User: The target is holo-[acyl-carrier-protein] synthase from a Chloroflexota bacterium.

Target sequence: MLRDPSYQHELPALGVDIVRVERIAGVLQRHPTRFEARVLTDAERSYVRARPENMAGRWAAKEAVSKVLGLGVRGIGWREIEIERLSTGQPMVRLHGNAALRAVQLGIAAIAVSITHEREYAVAVAFGQRTAIEA

Starting nanobody, numbered sequentially along the chain: QVQLVESGGGLVQAGGSLRLSCAASGYTISTYNLGWYRQAPGKERELVAGISDTERYTYYADSVKGRFTISRDNAKNTVYLQMNSLKPEDTAVYYCAAIKFSYRLKYYWGQGTQVTVSS

Modelled complex:
């Protein structure tokens, strides 16, 4: 049974999330601009372009990263977890505000994310690398 | 490159107060999260207080909650740590840090300032 915060610092932090694309499509249909504006940065919206599968992927990724940070949705704005798309198409995690502060608090030095989706589901996995504070 | 210089450390009696300052040069701190860390002899450096790049969020270690206050003045490119009700256990070298998370955490450290709290 793991109840000691110091034990958590010894293990990699992992987060995973799966979301039904249909659920996201429904929310986008009811709230076509408000949902995106609440969840996505401007850069992320240029990639997603209200496509449900892309939005589902971003949602799953932000949820997975939030689990790495140990906060779930509480206390972190979804735009504080930005999934940047590199020129190669590879996702990269950028943290702002409270999300970044939480990563510092937990000693999480880097976060990798992988995202996949198809017609029915989007899945994302996030891996948080812990390290000692560098000089 | 960011350069950080702490000041305000010194010797103080238990129960007293100190205000640490950390002035940045080379870049503006407005896009950085900022933190104060401390390291006592024989111990690991620990995060004492943090403040987000938006100023909206702060963090305090349990050992300092209610006694220490972090703040930032982006116009002066400076972060502060107000330390009240100091205890001998607060004796350490205090470091400020500018922090950004883009793919990974990047830290820019100051040189540190000694705080000594006598009983």
């Amino acid at each position: 049974m793991l109840r000691d915060p110091s034990y958590q610092h010894e293990l990699p932090a992992l987060g995973v999330d799966i979301v039904r694309v249909e659920r996201i499509a429904g929310v986008l249909q009811r709230h076509p601009t408000r949902f995106e504006a609440r969840v996505l940065t401007d850069a992320e919206r240029s990639y997603v372009r209200a496509r449900p599968e892309n939005m589902a992927g971003r949602w799953a990724a932000k949820e997975a990263v939030s689990k790495v940070l140990g906060l779930g949705v509480r206390g972190i704005g979804w735009r504080e977890i930005e999934i940047e798309r590199l020129s190669t198409g590879q996702p990269m995690v950028r943290l702002h505000g409270n999300a970044a502060l939480r990563a510092v608090q937990l000693g999480i030095a880097a976060i990798a994310v992988s995202i996949t989706h198809e017609r029915e589901y989007a899945v994302a996995v996030a891996f948080g690398q812990r390290t000692a504070i560098e000089a | 490159q960011v350069q950080l210089v702490e000041s305000g450390g010194g010797l103080v009696q238990a129960g007293g107060s100190l205000r640490l300052s950390c002035a940045a040069s080379g870049y503006t701190i407005s896009t950085y999260n900022l933190g104060w860390y401390r390291q006592a002899p024989g111990k690991e450096r620990e995060l004492v207080a943090g403040i987000s790049d938006t100023e909206r969020y702060t963090y305090y270690a349990d050992s300092v909650k209610g006694r220490f206050t972090i703040s930032r003045d982006n116009a002066k490119n400076t972060v502060y740590l107000q330390m009240n009700s100091l205890k001998p256990e607060d004796t350490a070298v205090y470091y400020c840090a500018a922090i950004k998370f883009s793919y990974r955490l990047k830290y820019y450290w100051g040189q540190g300032t000694q705080v000594t709290v006598s009983s």

No measurements enter this discussion; every structure and every effect on binding is a prediction.

Does S to K at position 52, in the binder's CDR2, help or hurt?

Reply: It is predicted to hurt. The original serine rests against the target's loop residue G97, and with lysine the model cannot place the binder reliably. A long, charged side chain may not fit so close to the target's backbone. The starting design stays.

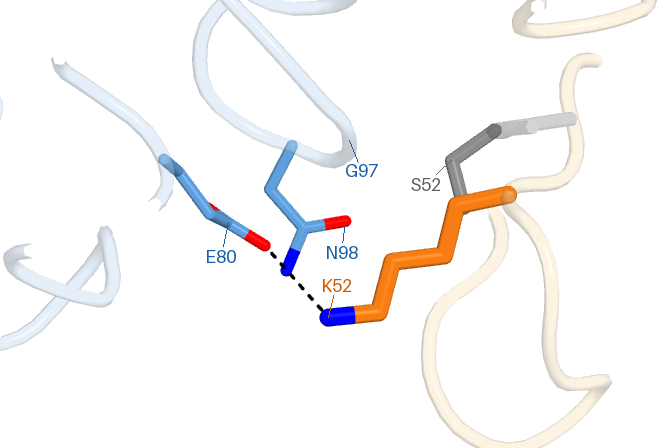
S to K at position 52 near target E80, G97 and N98, with the old side chain gray, the new one orange and the target's residues blue. The close-ups each come from a single predicted structure, whose polar contacts are dashed; the text counts only contacts that most of the models share.

User: Is S to E at position 102, in CDR3, a gain-of-affinity substitution?

Reply: Yes, predicted affinity improves. The serine forms a hydrogen bond with R94, on a target strand. Glutamate lies against that arginine and forms a salt bridge, and this charge pairing is the likely source of the gain. Elsewhere, binder Y57 picks up a hydrogen bond to the backbone of target G75, while binder W109 leaves target A135. This mutant becomes the best design so far.

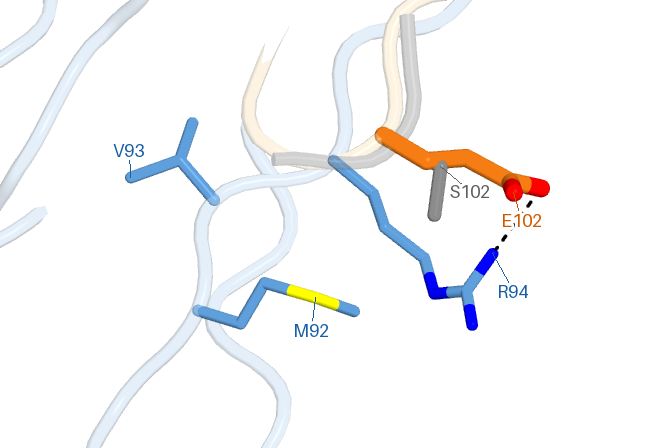
S to E at position 102, with target M92, V93 and R94.

User: Is binding better after Y to E at position 59 and F to Q at position 101, or not?

Reply: Not better; it is predicted to be far worse, with no dependable binding arrangement. In CDR2, Y59 had leaned on the target's helix residue Q105. In CDR3, F101 had nestled among target L95, A103, A109, A110 and I111. A polar glutamine seems ill suited to those nonpolar surroundings, though the new glutamate could also be responsible. Neither substitution is kept.

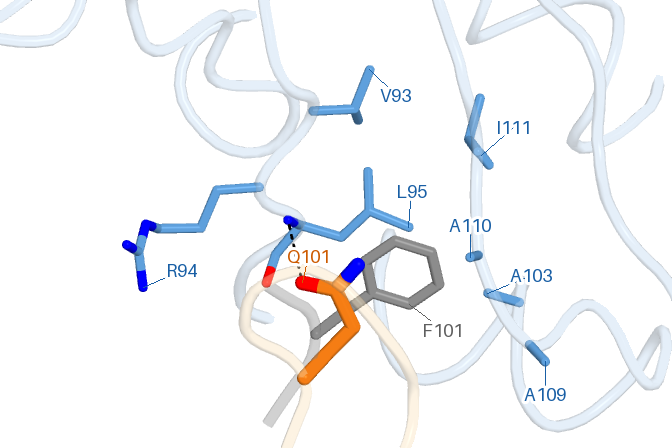
F to Q at position 101, with target L95, A103, A109, A110 and I111.

User: Do Y to H at position 57 and Y to G at position 103 help or hurt?

Reply: They help, in the prediction. Binder H57 stays against target N98 but gives up the tyrosine's contacts with G75. Binder G103 no longer touches target M92, yet it keeps the backbone hydrogen bond to V93 and adds one to I111. This suggests that the backbone matters more than the ring at 103, although the credit cannot be divided between the substitutions. Both enter the best design so far.

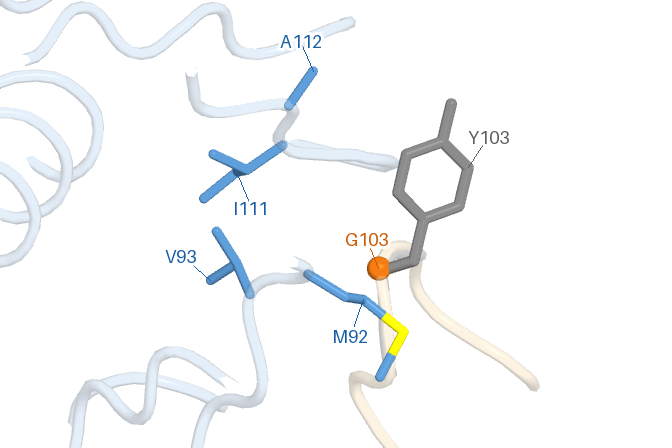
Y to G at position 103, with target M92, V93 and I111.

User: Is S to T at position 52 a gain-of-affinity substitution?

Reply: No, predicted affinity is about the same. Threonine touches target G97 and L101 just as serine does, and binder Y59 gains a contact with that leucine. There seems to be room for an extra methyl group but little benefit from it, so serine stays.

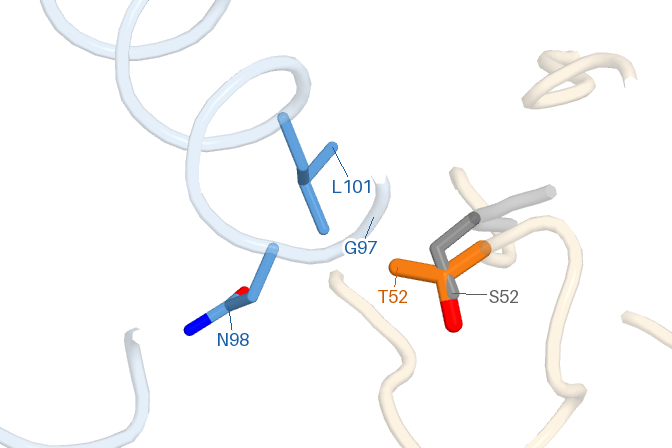
S to T at position 52, with target G97, N98 and L101.

User: Is binding better after S to D at position 52, L to F at position 105 and Y to H at position 107, or not?

Reply: No, the computed binding is far worse. Binder D52 keeps the serine's contacts, and H107 loses the tyrosine's faint touch on target V104 and I133. In CDR3, F105 retains the leucine's contacts with target V104 and A109 and also reaches A103 and I108.

However, binder I99 loses target V104, binder F101 loses target A103, and binder D53 loses its hydrogen bond to the backbone of target G97. The new ring may be crowding its neighbors, but the three substitutions cannot be judged separately. All are dropped.

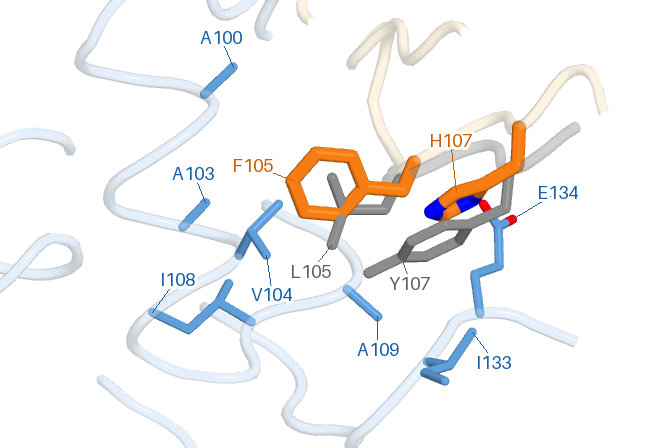
L to F at position 105 and Y to H at position 107, with target A103, V104, I108, A109 and I133.

User: Do N to Y at position 33 and G to I at position 103 help or hurt?

Reply: They are predicted to hurt badly, leaving the binder without a reliable placement. N33, in CDR1, had only grazed target G97, A100 and L101, and a tyrosine may be too large for that gap. At binder position 103, a branched isoleucine could disturb the backbone pairing with target V93 and I111. Size alone is a weak explanation there, since the starting design accommodates tyrosine. The best design so far is unchanged.

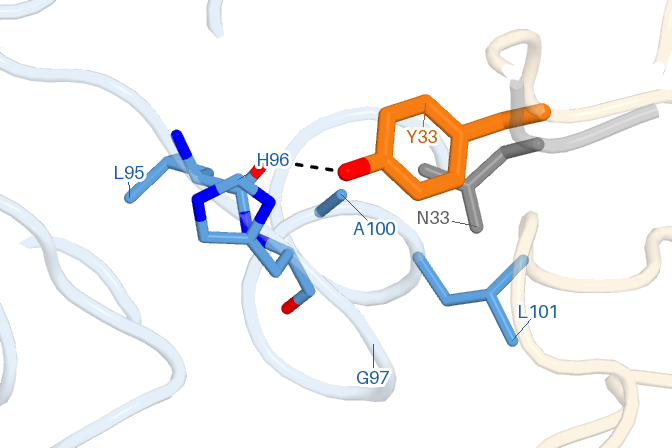
N to Y at position 33, with target G97, A100 and L101.

User: Are S to N at position 52 and L to F at position 105 a gain-of-affinity pair?

Reply: No, they sharply reduce predicted affinity. Binder N52 keeps target G97 but loses L101. Binder F105 spreads beyond the leucine's reach to target A100 and A103, and once again binder I99 and F101 lose target V104 and A103, respectively. The repetition points to the phenylalanine displacing useful contacts, though position 52 changes in both mutants too. The pair is set aside.

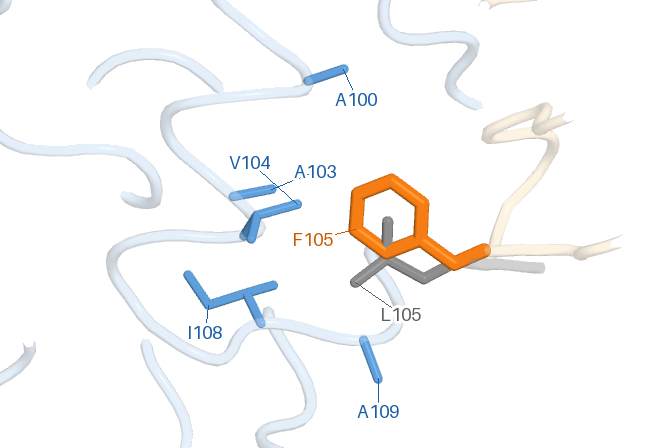
L to F at position 105, with target A100, A103, V104, I108 and A109.

User: Is binding better after K to L at position 106, or not?

Reply: Not better; it is essentially unchanged in the model. Although this position is in CDR3, neither lysine nor leucine makes lasting contact with the target, which probably explains why trading a charge for a nonpolar group matters so little. Lysine stays.

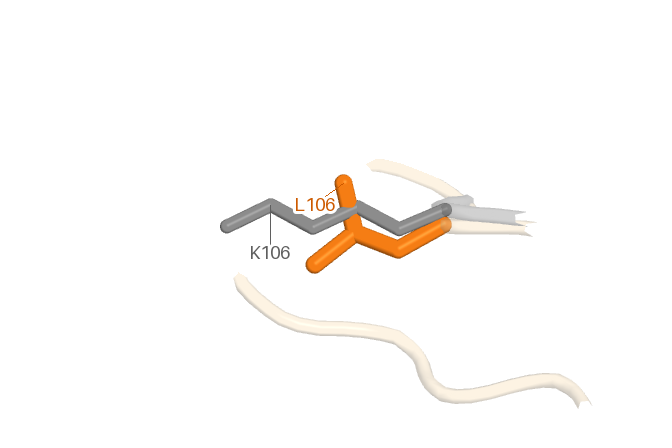
K to L at position 106, with no target residue close enough to be drawn.

User: Do N to Y at position 33 and F to L at position 101 help or hurt?

Reply: They hurt the predicted binding severely, and no trustworthy complex emerges. Leucine is nonpolar, but it may underfill the space that binder F101 occupies between target L95, A103 and I111. Tyrosine at 33 now appears in two mutants that cannot be placed, which strengthens the suspicion that it is too bulky beside the target's helix. Neither is carried forward.

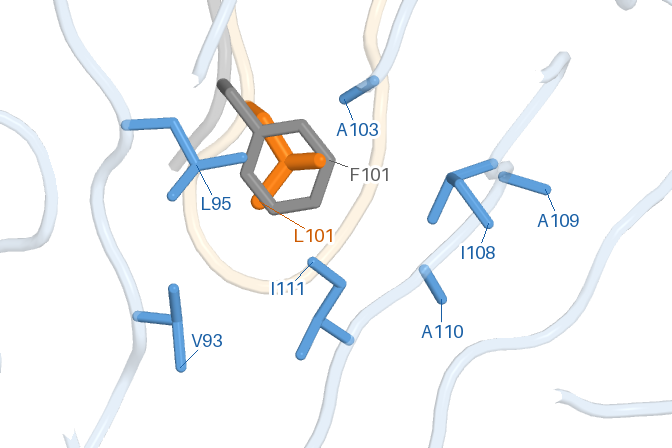
F to L at position 101, with target V93, L95, A103 and I111.

User: Are Y to F at position 59, L to I at position 105 and Y to F at position 107 gain-of-affinity substitutions?

Reply: No, together they leave predicted affinity about where it was. Binder F59 still lies against target Q105. Binder I105 keeps the leucine's contacts with target V104 and A109, including the backbone hydrogen bond to A109. Binder F107 loses only a marginal touch. The tyrosine hydroxyls and the leucine's exact shape appear to matter little, and the best design so far stands.

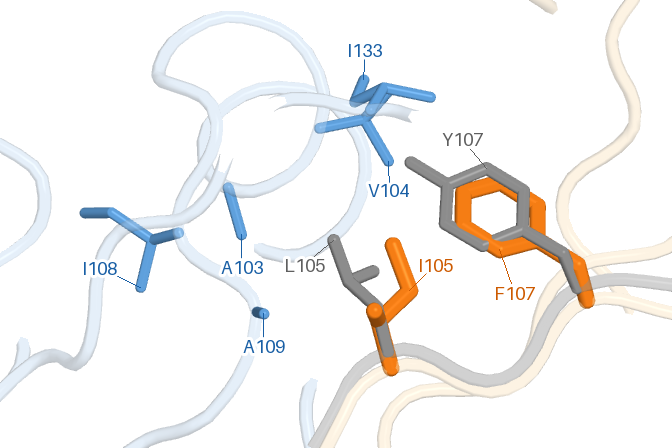
L to I at position 105 and Y to F at position 107, with target V104, A109 and I133.

User: Is binding better after S to G at position 52, I to M at position 99 and L to Q at position 105, or not?

Reply: Better, yes, according to the prediction. Binder G52 only brushes target G97 and L101, while M99, in CDR3, keeps the isoleucine's contact with target V104. Binder Q105 lets go of that valine but holds its backbone hydrogen bond to target A109. Meanwhile, framework L47 reaches target V104, and binder D53 gains a hydrogen bond to target H96.

The binder may be settling differently against the helix, though no single substitution can be credited. All three join the best design so far.

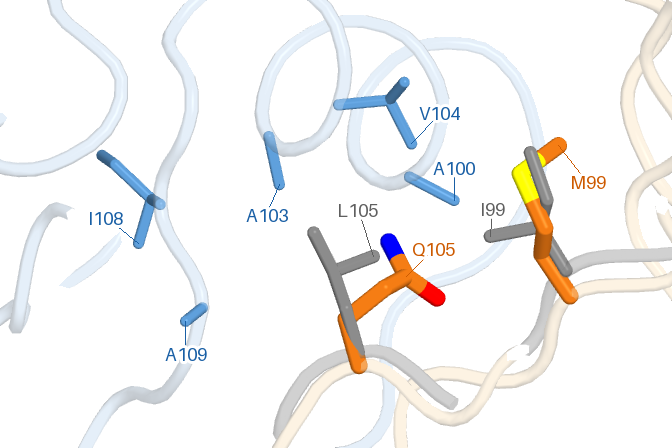
L to Q at position 105 and I to M at position 99, with target A103, V104 and A109.

User: Does F to V at position 101 help or hurt?

Reply: It is predicted to hurt a great deal. Valine still touches target L95, but it loses the backbone hydrogen bond to that residue and the ring's contacts with A103, A109, A110 and I111. Because this substitution comes alone, it shows that being nonpolar is not enough here. The side chain apparently needs the reach to fill the pocket between the target's helix and strands. F101 stays.

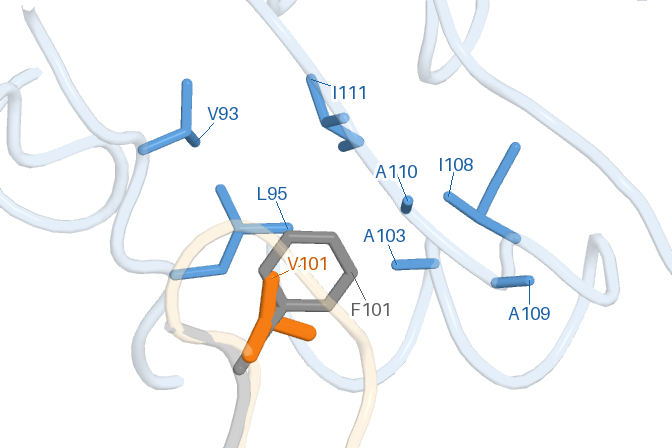
F to V at position 101, with target L95, A103, A109, A110 and I111.

User: Is N to V at position 33 a gain-of-affinity substitution?

Reply: Yes, the modelled affinity rises. Asparagine only skims target L95, H96, G97 and A100, whereas valine sits against A100, L101 and V104. A compact nonpolar side chain plausibly suits this face of the helix better than an amide or a large ring. The gain comes even though binder D53 and H57 lose hydrogen bonds to target H96 and E80. Binder F101 also trades target A109 for I108. This is now the best design so far.

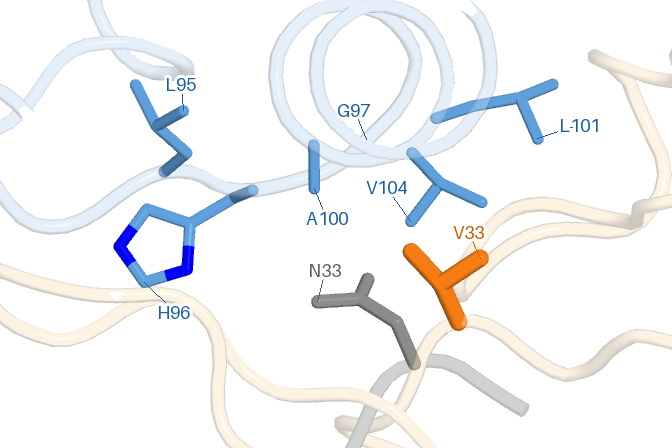
N to V at position 33, with target A100, L101 and V104.

User: Is binding better after Y to N at position 59, F to L at position 101 and R to W at position 104, or not?

Reply: No, it is expected to be worse. Binder N59 still touches target L101 and Q105, and binder W104 meets target A110 as the arginine did. The clearest change is at binder L101, which keeps target V93, L95 and I111 but no longer reaches A103, I108 or A110. An underfilled pocket is a likely cause, though the other substitutions may contribute. None is retained.

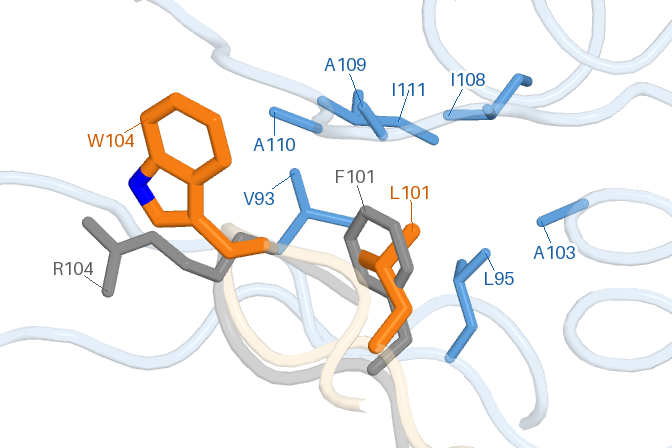
F to L at position 101 and R to W at position 104, with target L95, A103, I108, A110 and I111.

User: Do F to Y at position 101 and R to D at position 104 help or hurt?

Reply: They hurt considerably in the prediction. Binder Y101 forms new hydrogen bonds to the backbone of target A110 and I111, but loses V93 and I108. Binder D104 hardly reaches target A110, where the arginine had rested, and binder V33 and L47 both lose target V104. The hydroxyl may shift the ring in its pocket, or the charge reversal may be costly. Either way, the added hydrogen bonds do not compensate, and both substitutions are dropped.

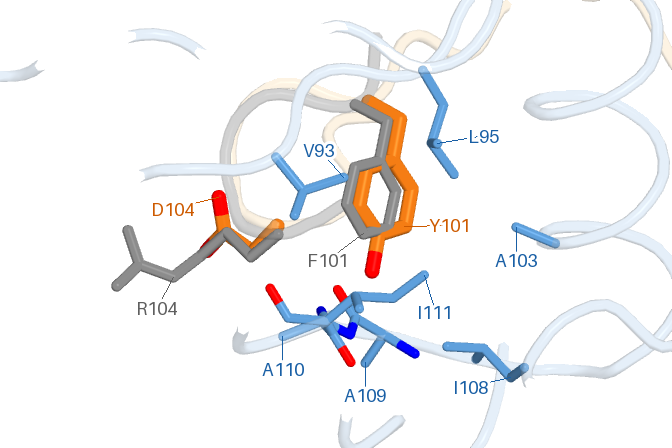
F to Y at position 101 and R to D at position 104, with target V93, L95, I108, A110 and I111.

User: Are G to D at position 50, E to F at position 102 and R to K at position 104 gain-of-affinity substitutions?

Reply: No, predicted affinity falls steeply, and the binder's placement becomes uncertain. Phenylalanine cannot form the salt bridge that binder E102 makes with target R94. Aspartate puts a charge in CDR2 where glycine just grazed the target's nonpolar L101. Lysine is the mildest change, keeping the positive charge of the arginine beside target A110. The first two look the likelier causes, but none is isolated or kept.

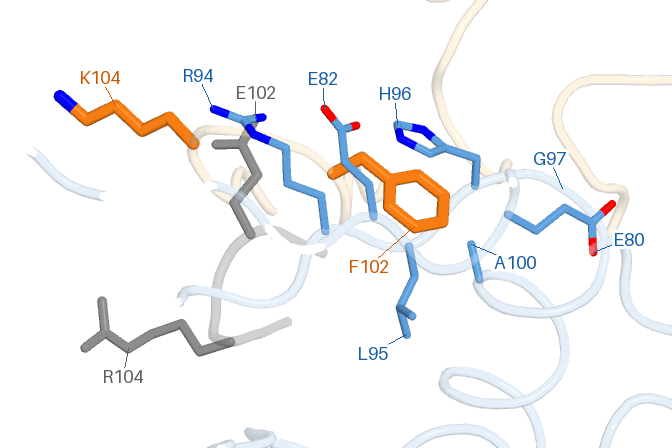
E to F at position 102 and R to K at position 104, with the mutant laid onto the earlier design's pose near target E80, E82 and R94.

User: Is binding better after M to K at position 99, or not?

Reply: No, it is predicted to be worse. Lysine keeps the methionine's contact with target V104, and it also touches A109 and hydrogen-bonds to its backbone. The contacts alone do not explain the loss, though partly burying a charge among nonpolar residues may cost more than the new bond returns. Methionine stays.

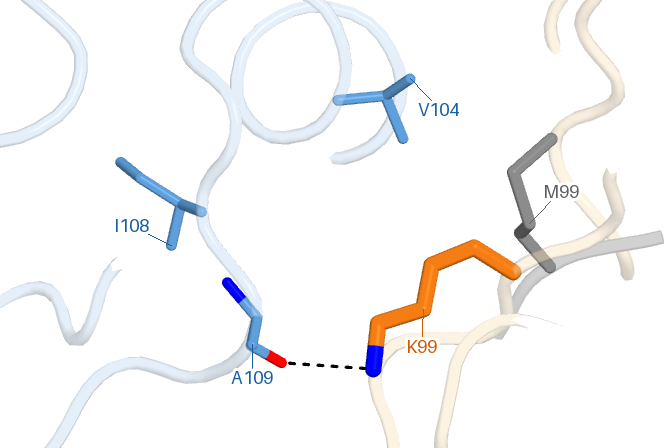
M to K at position 99, with target V104, I108 and A109.

User: Which design is best overall, and what does this target want from a binder?

Reply: The best is the mutant that introduced V33, and it is predicted to bind far better than the starting nanobody. Its changes from the start are V33, G52, H57, M99, E102, G103 and Q105.

Final sequence: QVQLVESGGGLVQAGGSLRLSCAASGYTISTYVLGWYRQAPGKERELVAGIGDTERHTYYADSVKGRFTISRDNAKNTVYLQMNSLKPEDTAVYYCAAMKFEGRQKYYWGQGTQVTVSS

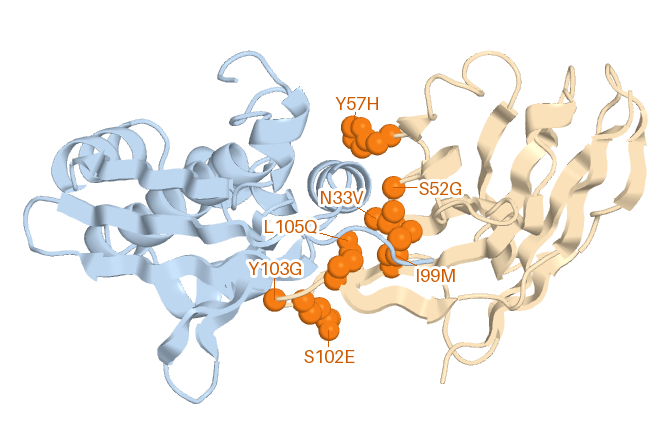
The whole final complex, with the target pale blue, the binder pale orange and the side chains that differ from the start as orange spheres.

The predictions favor a CDR3 anchored by phenylalanine at 101, filling the pocket lined by target V93, L95, A103, I108, A110 and I111. They favor glutamate at 102 to pair with target R94. Binder positions 101, 103 and 105 supply backbone hydrogen bonds to the target's strands, and glycine at 103 and glutamine at 105 are enough to maintain theirs.

Against the target's helix at A100, L101 and V104, the predictions favor compact valine at binder position 33, an uncharged, nonpolar side chain at 99 and a small residue at 52. Binder position 106 appears to matter little.

They disfavor valine at 101 and lysine at 52 or 99. Tyrosine at 33, phenylalanine at 105, and leucine, glutamine or tyrosine at 101 also look worth avoiding, although each appears only alongside other substitutions. In these models, a close nonpolar fit and a well-placed charge count for more than extra hydrogen bonds.